The target was a DUF488 domain-containing protein.

Target sequence: MVRIKRMYDPPEPGDGRRLLTDRLWPRGMTKEAARIDDWIKELAPSTELRTWFGHDPARWDEFKARYKEELQAKADLLAKLRAEAKKGTITLLFAARDTEHNNAVVLKEMLE

Starting nanobody binder, numbered sequentially along its chain: EVQLVESGGGLVQAGGSLRLSCVASGIIDPDDQQAWYRQPPGNERDWVATIVEGEIDYADSVKGRFTVSRDNAKNTLYLQMNSLEPEDTATYYCWDIDKNIWGQGTLVTVSS

Computed backbone of the complex, before any changes:
Amino acid sequence: MVRIKRMYDPPEPGDGRRLLTDRLWPRGMTKEAARIDDWIKELAPSTELRTWFGHDPARWDEFKARYKEELQAKADLLAKLRAEAKKGTITLLFAARDTEHNNAVVLKEMLE
Amino acid sequence: EVQLVESGGGLVQAGGSLRLSCVASGIIDPDDQQAWYRQPPGNERDWVATIVEGEIDYADSVKGRFTVSRDNAKNTLYLQMNSLEPEDTATYYCWDIDKNIWGQGTLVTVSS
Repeated sequence: MVRIKRMYDPPEPGDGRRLLTDRLWPRGMTKEAARIDDWIKELAPSTELRTWFGHDPARWDEFKARYKEELQAKADLLAKLRAEAKKGTITLLFAARDTEHNNAVVLKEMLE
Repeated sequence: EVQLVESGGGLVQAGGSLRLSCVASGIIDPDDQQAWYRQPPGNERDWVATIVEGEIDYADSVKGRFTVSRDNAKNTLYLQMNSLEPEDTATYYCWDIDKNIWGQGTLVTVSS
């Protein structure tokens, strides 16, 4: 099972493995408070794509298409996460305020 | 392994200024995310500022009064603190986020 969750929301036992997939460390968070199991920066959008997107919902459809294209180079890592998600729950963590237009939403689509 | 050492703390009167340094003992990747945190007496560690990819983000409580800079040639991260208030009293830590390395801290005391 693949879930997505804002990094700033409280950790819960039902989160399973907690995976940060942002490139940048969440503003103001310590590692103790974060309780992440892994920080997988390799799955984050490129710096160029993230900066171009700028959290602009008008750019969302193009962002999704370009990010999915970048993720083609990560097929082995995605396959590993899909296999893990069949055995239990993984939760993709993100820092963005927009819960509907962020990289974790796209990753969840790719893993399901 | 790389060590971080903070210095420049001390006793200062309210309204005063102080400059903290964080010197790395080895080579630091210029792309590392680095931060300043502080721990007020009897409290948890609070975020102060983060530098990454040439950008600096500040906590609201210090914005406009504190300035972060980095000298990559000296492997040194700086925190310039102006208009200090008693509420700024804390042990100040630097953190290389990517390597998960903390300094030992330097105490800043701001008297009324």

All structures and outcomes below came from computational prediction, not from an assay.

## Step 1: E53D and D98H

Against the starting design, the E53D/D98H variant was predicted to bind more weakly and was discarded. In CDR2, E53 had formed a salt bridge with target R50, whereas the shorter aspartate paired with target R23. In CDR3, histidine rested against target W39 and K41 but lost the salt bridge D98 had made with that lysine. A new backbone hydrogen bond from binder I97 to target K31 apparently did not compensate.

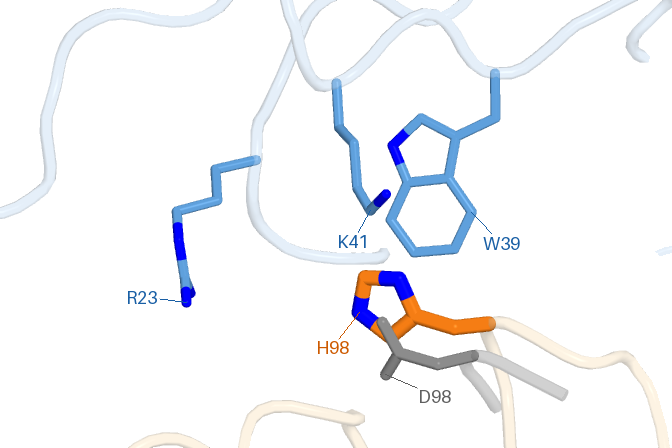
D98H with target R23, W39 and K41, with the old side chain gray, the new one orange and target residues blue. In every panel, a dashed line is a polar contact in that particular model; the text follows the consensus of the predictions, so the two can differ.

## Step 2: Q33T and D57T

When Q33T and D57T were introduced, predicted affinity fell sharply, and neither was kept. Q33 in CDR1 had hydrogen-bonded to the backbone of target R23 and W25, and D57 in CDR2 had formed a salt bridge with target R27. Threonine lacks both glutamine's reach and aspartate's charge, though no reliable complex emerged to show which mattered.

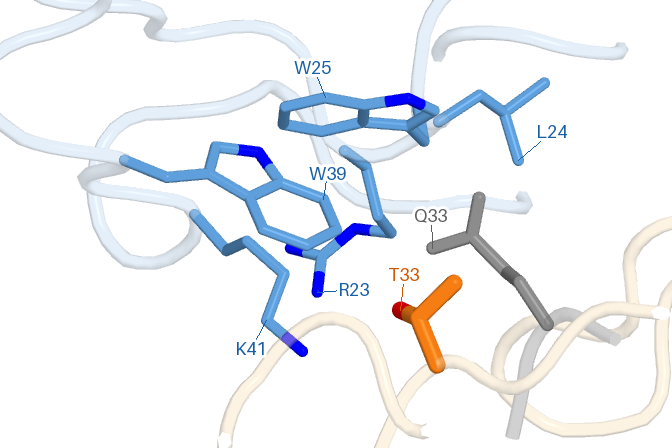
Q33T with target R23, L24, W25, W39 and K41.

## Step 3: Q33F and W95V

The computed result for Q33F with W95V was much weaker binding, so the starting design remained. The variant could not be placed confidently. Phenylalanine cannot reproduce glutamine's hydrogen bonds, and valine offers little of the surface that W95 in CDR3 had laid against target W25 and K31.

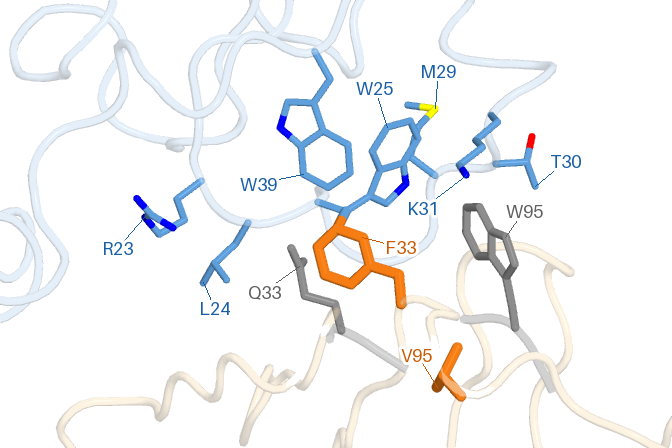
Q33F and W95V with target R23, L24, W25, M29, T30, K31 and W39.

## Step 4: A59V and D98E

With A59V and D98E, predicted affinity climbed, and both were carried forward. Position 59 in CDR2 made no consistent target contact before or after. E98 kept the salt bridge to target K41 and also lay against target W39, plausibly thanks to its extra methylene. Binder Y37, I97 and W102 gained contacts with target G28, K31 and T30, respectively. Neither substitution was tested alone.

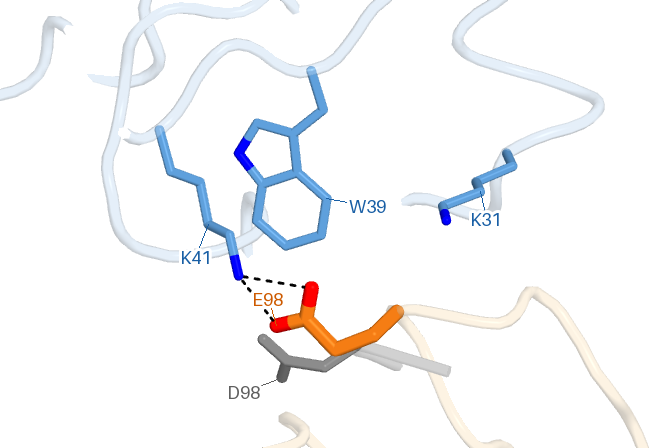
D98E with target K31, W39 and K41.

## Step 5: D57Y and N100R

Against the best design so far, the D57Y/N100R variant was predicted to bind far more weakly and was dropped. No dependable binding mode was found. Tyrosine removed the charge that paired with target R27, while arginine in CDR3 may have been repelled by target K31, which N100 had touched.

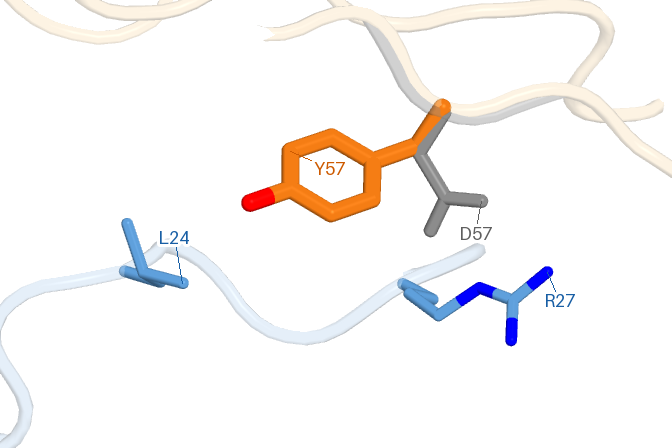
D57Y with target L24 and R27, with the variant laid onto the earlier design's pose.

## Step 6: E53Y

Introducing E53Y lowered predicted affinity, and glutamate was retained. In the best design so far, E53 formed a salt bridge with target R23 and a hydrogen bond with target T47. Tyrosine only grazed R23, suggesting that a bulky neutral ring was a poor substitute for a carboxylate at this polar patch.

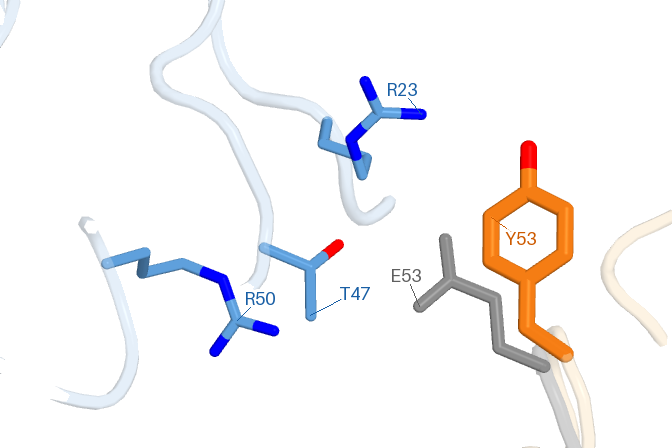
E53Y with target R23, T47 and R50.

## Step 7: E53Q and D57E

For E53Q with D57E, the calculation gave weaker binding, and the pair was set aside. E57 preserved aspartate's packing and salt bridge with target R27. Q53, similar in size to glutamate but uncharged, lost target R23 and T47. Position 53 was therefore the likelier cause.

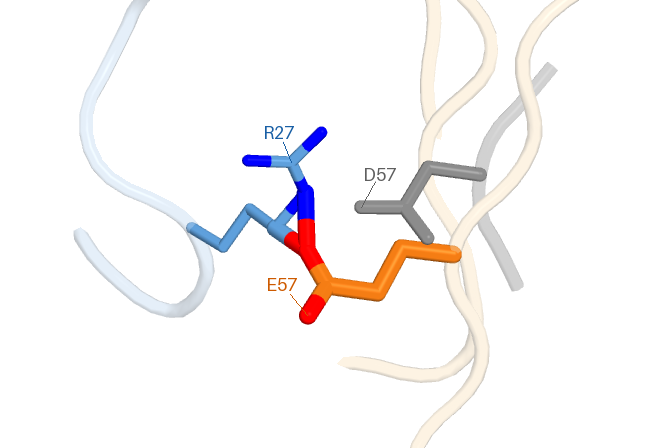
D57E with target R27.

## Step 8: I97L and E98I

With I97L and E98I, predicted affinity dropped steeply, and both were rejected. Binder I97 had packed against target W25 and W39, where leucine's different branching might fit less well. Isoleucine at 98 removed the charge facing target K41. Without a trustworthy complex, both explanations remained tentative.

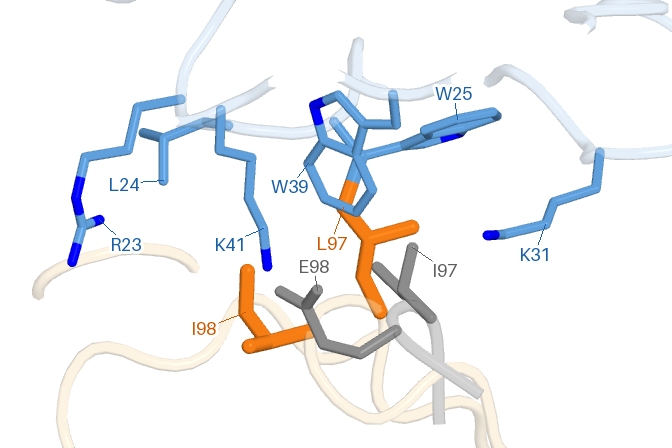
I97L and E98I with target R23, L24, W25, K31, W39 and K41.

## Step 9: W95M

The W95M variant was predicted to bind far more weakly than the best design so far and was not kept. Tryptophan had covered target W25, T30 and K31, but methionine held no lasting contact, and binder Y37 lost target G28. This single substitution suggested that the site needed the broad, rigid indole, beyond hydrophobicity alone.

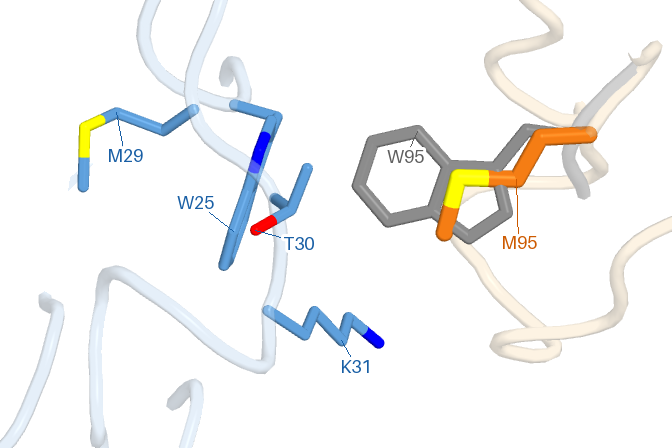
W95M with target W25, M29, T30 and K31.

## Step 10: Q33L and W95Y

When Q33L and W95Y were made, predicted affinity fell greatly, and the variant was discarded. Its placement on the target was uncertain. Leucine could not supply Q33's hydrogen bonds to the target backbone, and tyrosine offered a smaller ring than tryptophan, so this step could not show whether another aromatic would suffice at 95.

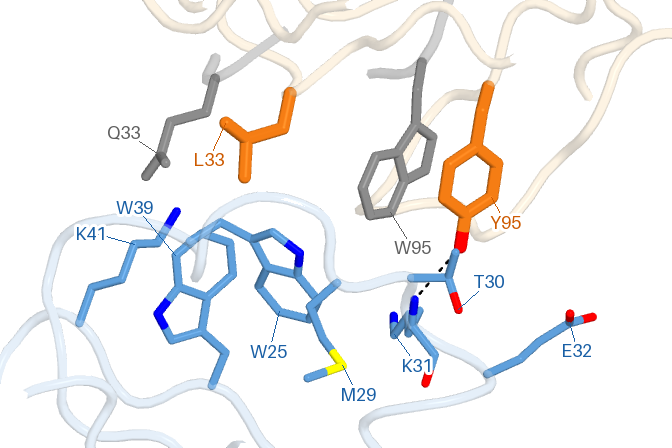
W95Y and Q33L with target W25, M29, T30, K31, E32, W39 and K41.

## Step 11: E53G and E98D

Computed binding for E53G with E98D was weaker, and neither was adopted. Glycine, having no side chain, gave up target R23 and T47. D98 still paired with target K41 but no longer touched target W39, and binder W102 lost target T30. Either shortening could have contributed.

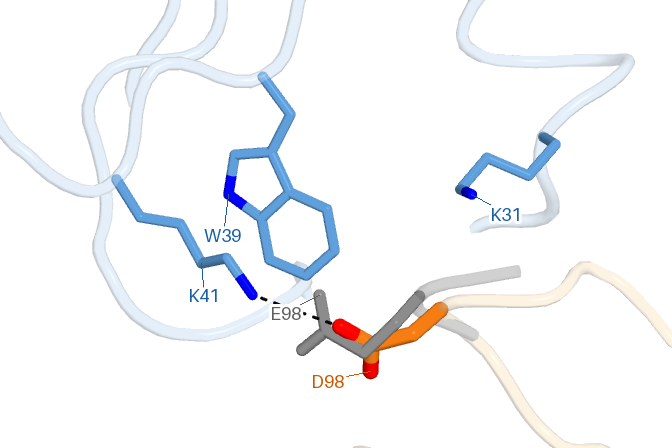
E98D with target K31, W39 and K41.

## Step 12: E98F and N100D

With E98F and N100D, modelled affinity declined sharply, and both were dropped. F98 leaned on target K41 without a salt bridge and lost target W39. D100 touched target K31 as asparagine had, gaining no salt bridge. Binder Y37 and W102 also lost target G28 and T30, hinting at a wider loosening.

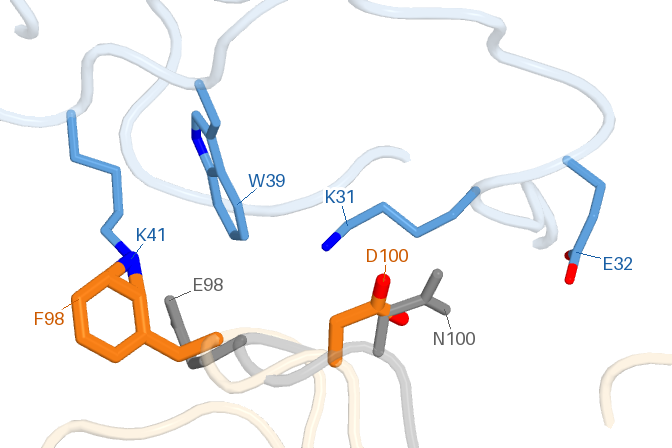
E98F and N100D with target K31, E32, W39 and K41.

## Step 13: V52A

The V52A variant was predicted to bind more tightly and became the best design so far. Valine in CDR2 had packed against target L24, which alanine scarcely reached. However, neighboring E53 now packed against target L24 and T47, although binder Y37 lost target G28. The smaller side chain may have let the loop settle more favorably.

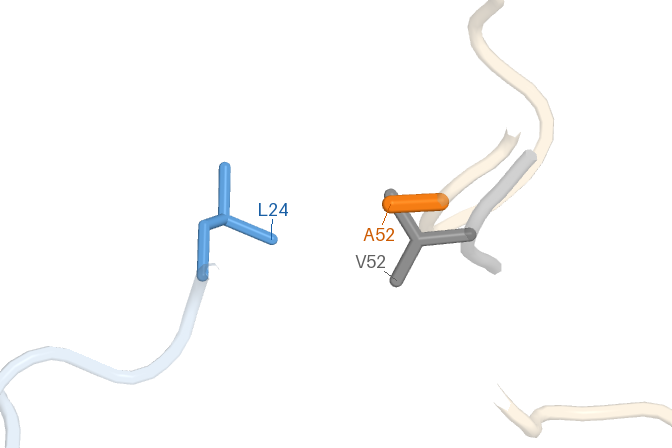
V52A with target L24.

## Step 14: I56T and K99S

Introducing I56T and K99S raised predicted affinity, and both were kept. Neither position 56 in CDR2 nor 99 in CDR3 contacted the target consistently, before or after, so any effect was presumably indirect. Binder E55 took over a salt bridge with target R50 from E53, which also lost its packing on target L24 and T47. Binder E98 gained a backbone hydrogen bond to target K31.

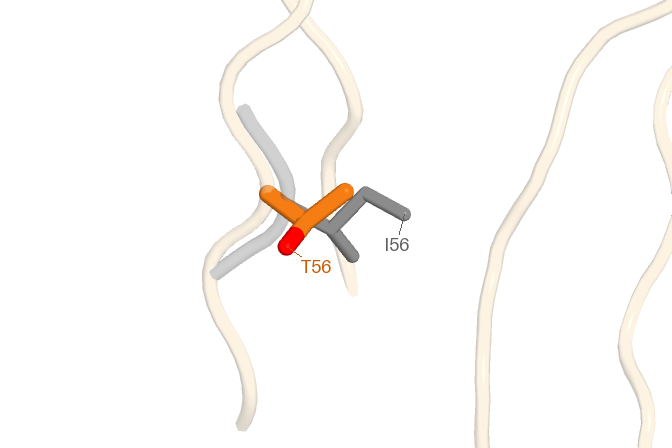
I56T, with no target residue close enough to be drawn.

## Step 15: E98D and N100D

The prediction for E98D with N100D was weaker binding, and the pair was not retained. D98 kept its contacts with target W39 and K41 but lost the backbone hydrogen bond to target K31, while D100 again merely touched K31. A regained salt bridge between binder E53 and target R23 appeared insufficient to offset these changes.

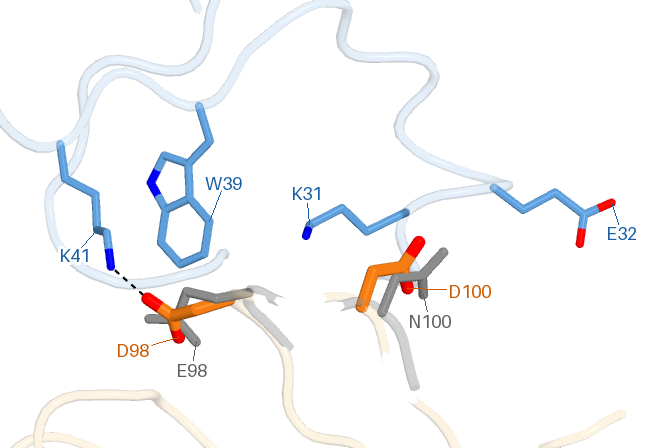
E98D and N100D with target K31, E32, W39 and K41.

## Step 16: Q33F and W95D

With Q33F and W95D, predicted affinity plunged, and the variant was rejected. No credible complex was obtained. Phenylalanine removed the hydrogen-bonding amide at 33, and aspartate put a small charged group where the indole had covered target W25, T30 and K31.

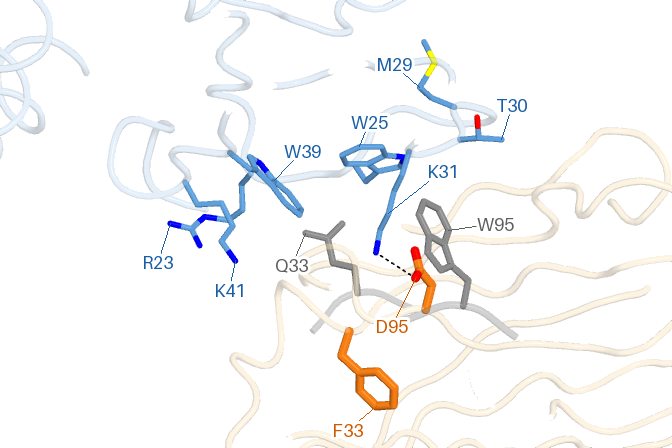
Q33F and W95D with target R23, W25, M29, T30, K31, W39 and K41.

## The final design

The best design overall came from step 14 and carried V52A, I56T, A59V, D98E and K99S. Its interface was modelled with confidence, and it was predicted to bind far more tightly than the starting design.

Final sequence: EVQLVESGGGLVQAGGSLRLSCVASGIIDPDDQQAWYRQPPGNERDWVATIAEGETDYVDSVKGRFTVSRDNAKNTLYLQMNSLEPEDTATYYCWDIESNIWGQGTLVTVSS

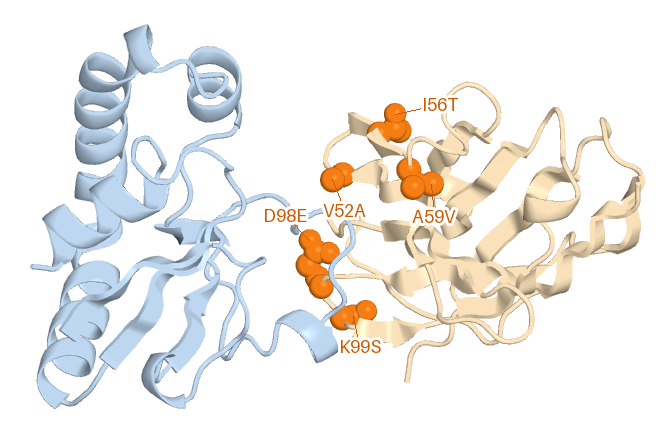
The final complex, with the target pale blue, the binder pale orange and side chains that differ from the start as orange spheres.

## What the predictions favored

The predictions favored a binder that gripped the target's R23 to K31 stretch through packing and backbone hydrogen bonds. Binder W95 supplied a large aromatic face, I97 a branched hydrophobe against target W25 and W39, and Q33 an amide for the target backbone. Binder Y37, W47 and Y58 completed this surface but were never varied.

Around it, the predictions favored acids facing basic target residues: binder E53 near R23, E55 at R50, D57 at R27 and E98 at K41. Glutamate appeared preferable to aspartate at 98, and alanine was favored over valine at 52.

The changes to avoid were shrinking W95, replacing Q33, neutralizing the acids at 53, 57 or 98, and adding charge at 100. Of these, only W95M and E53Y were tested alone, so the remaining cautions rested on paired substitutions.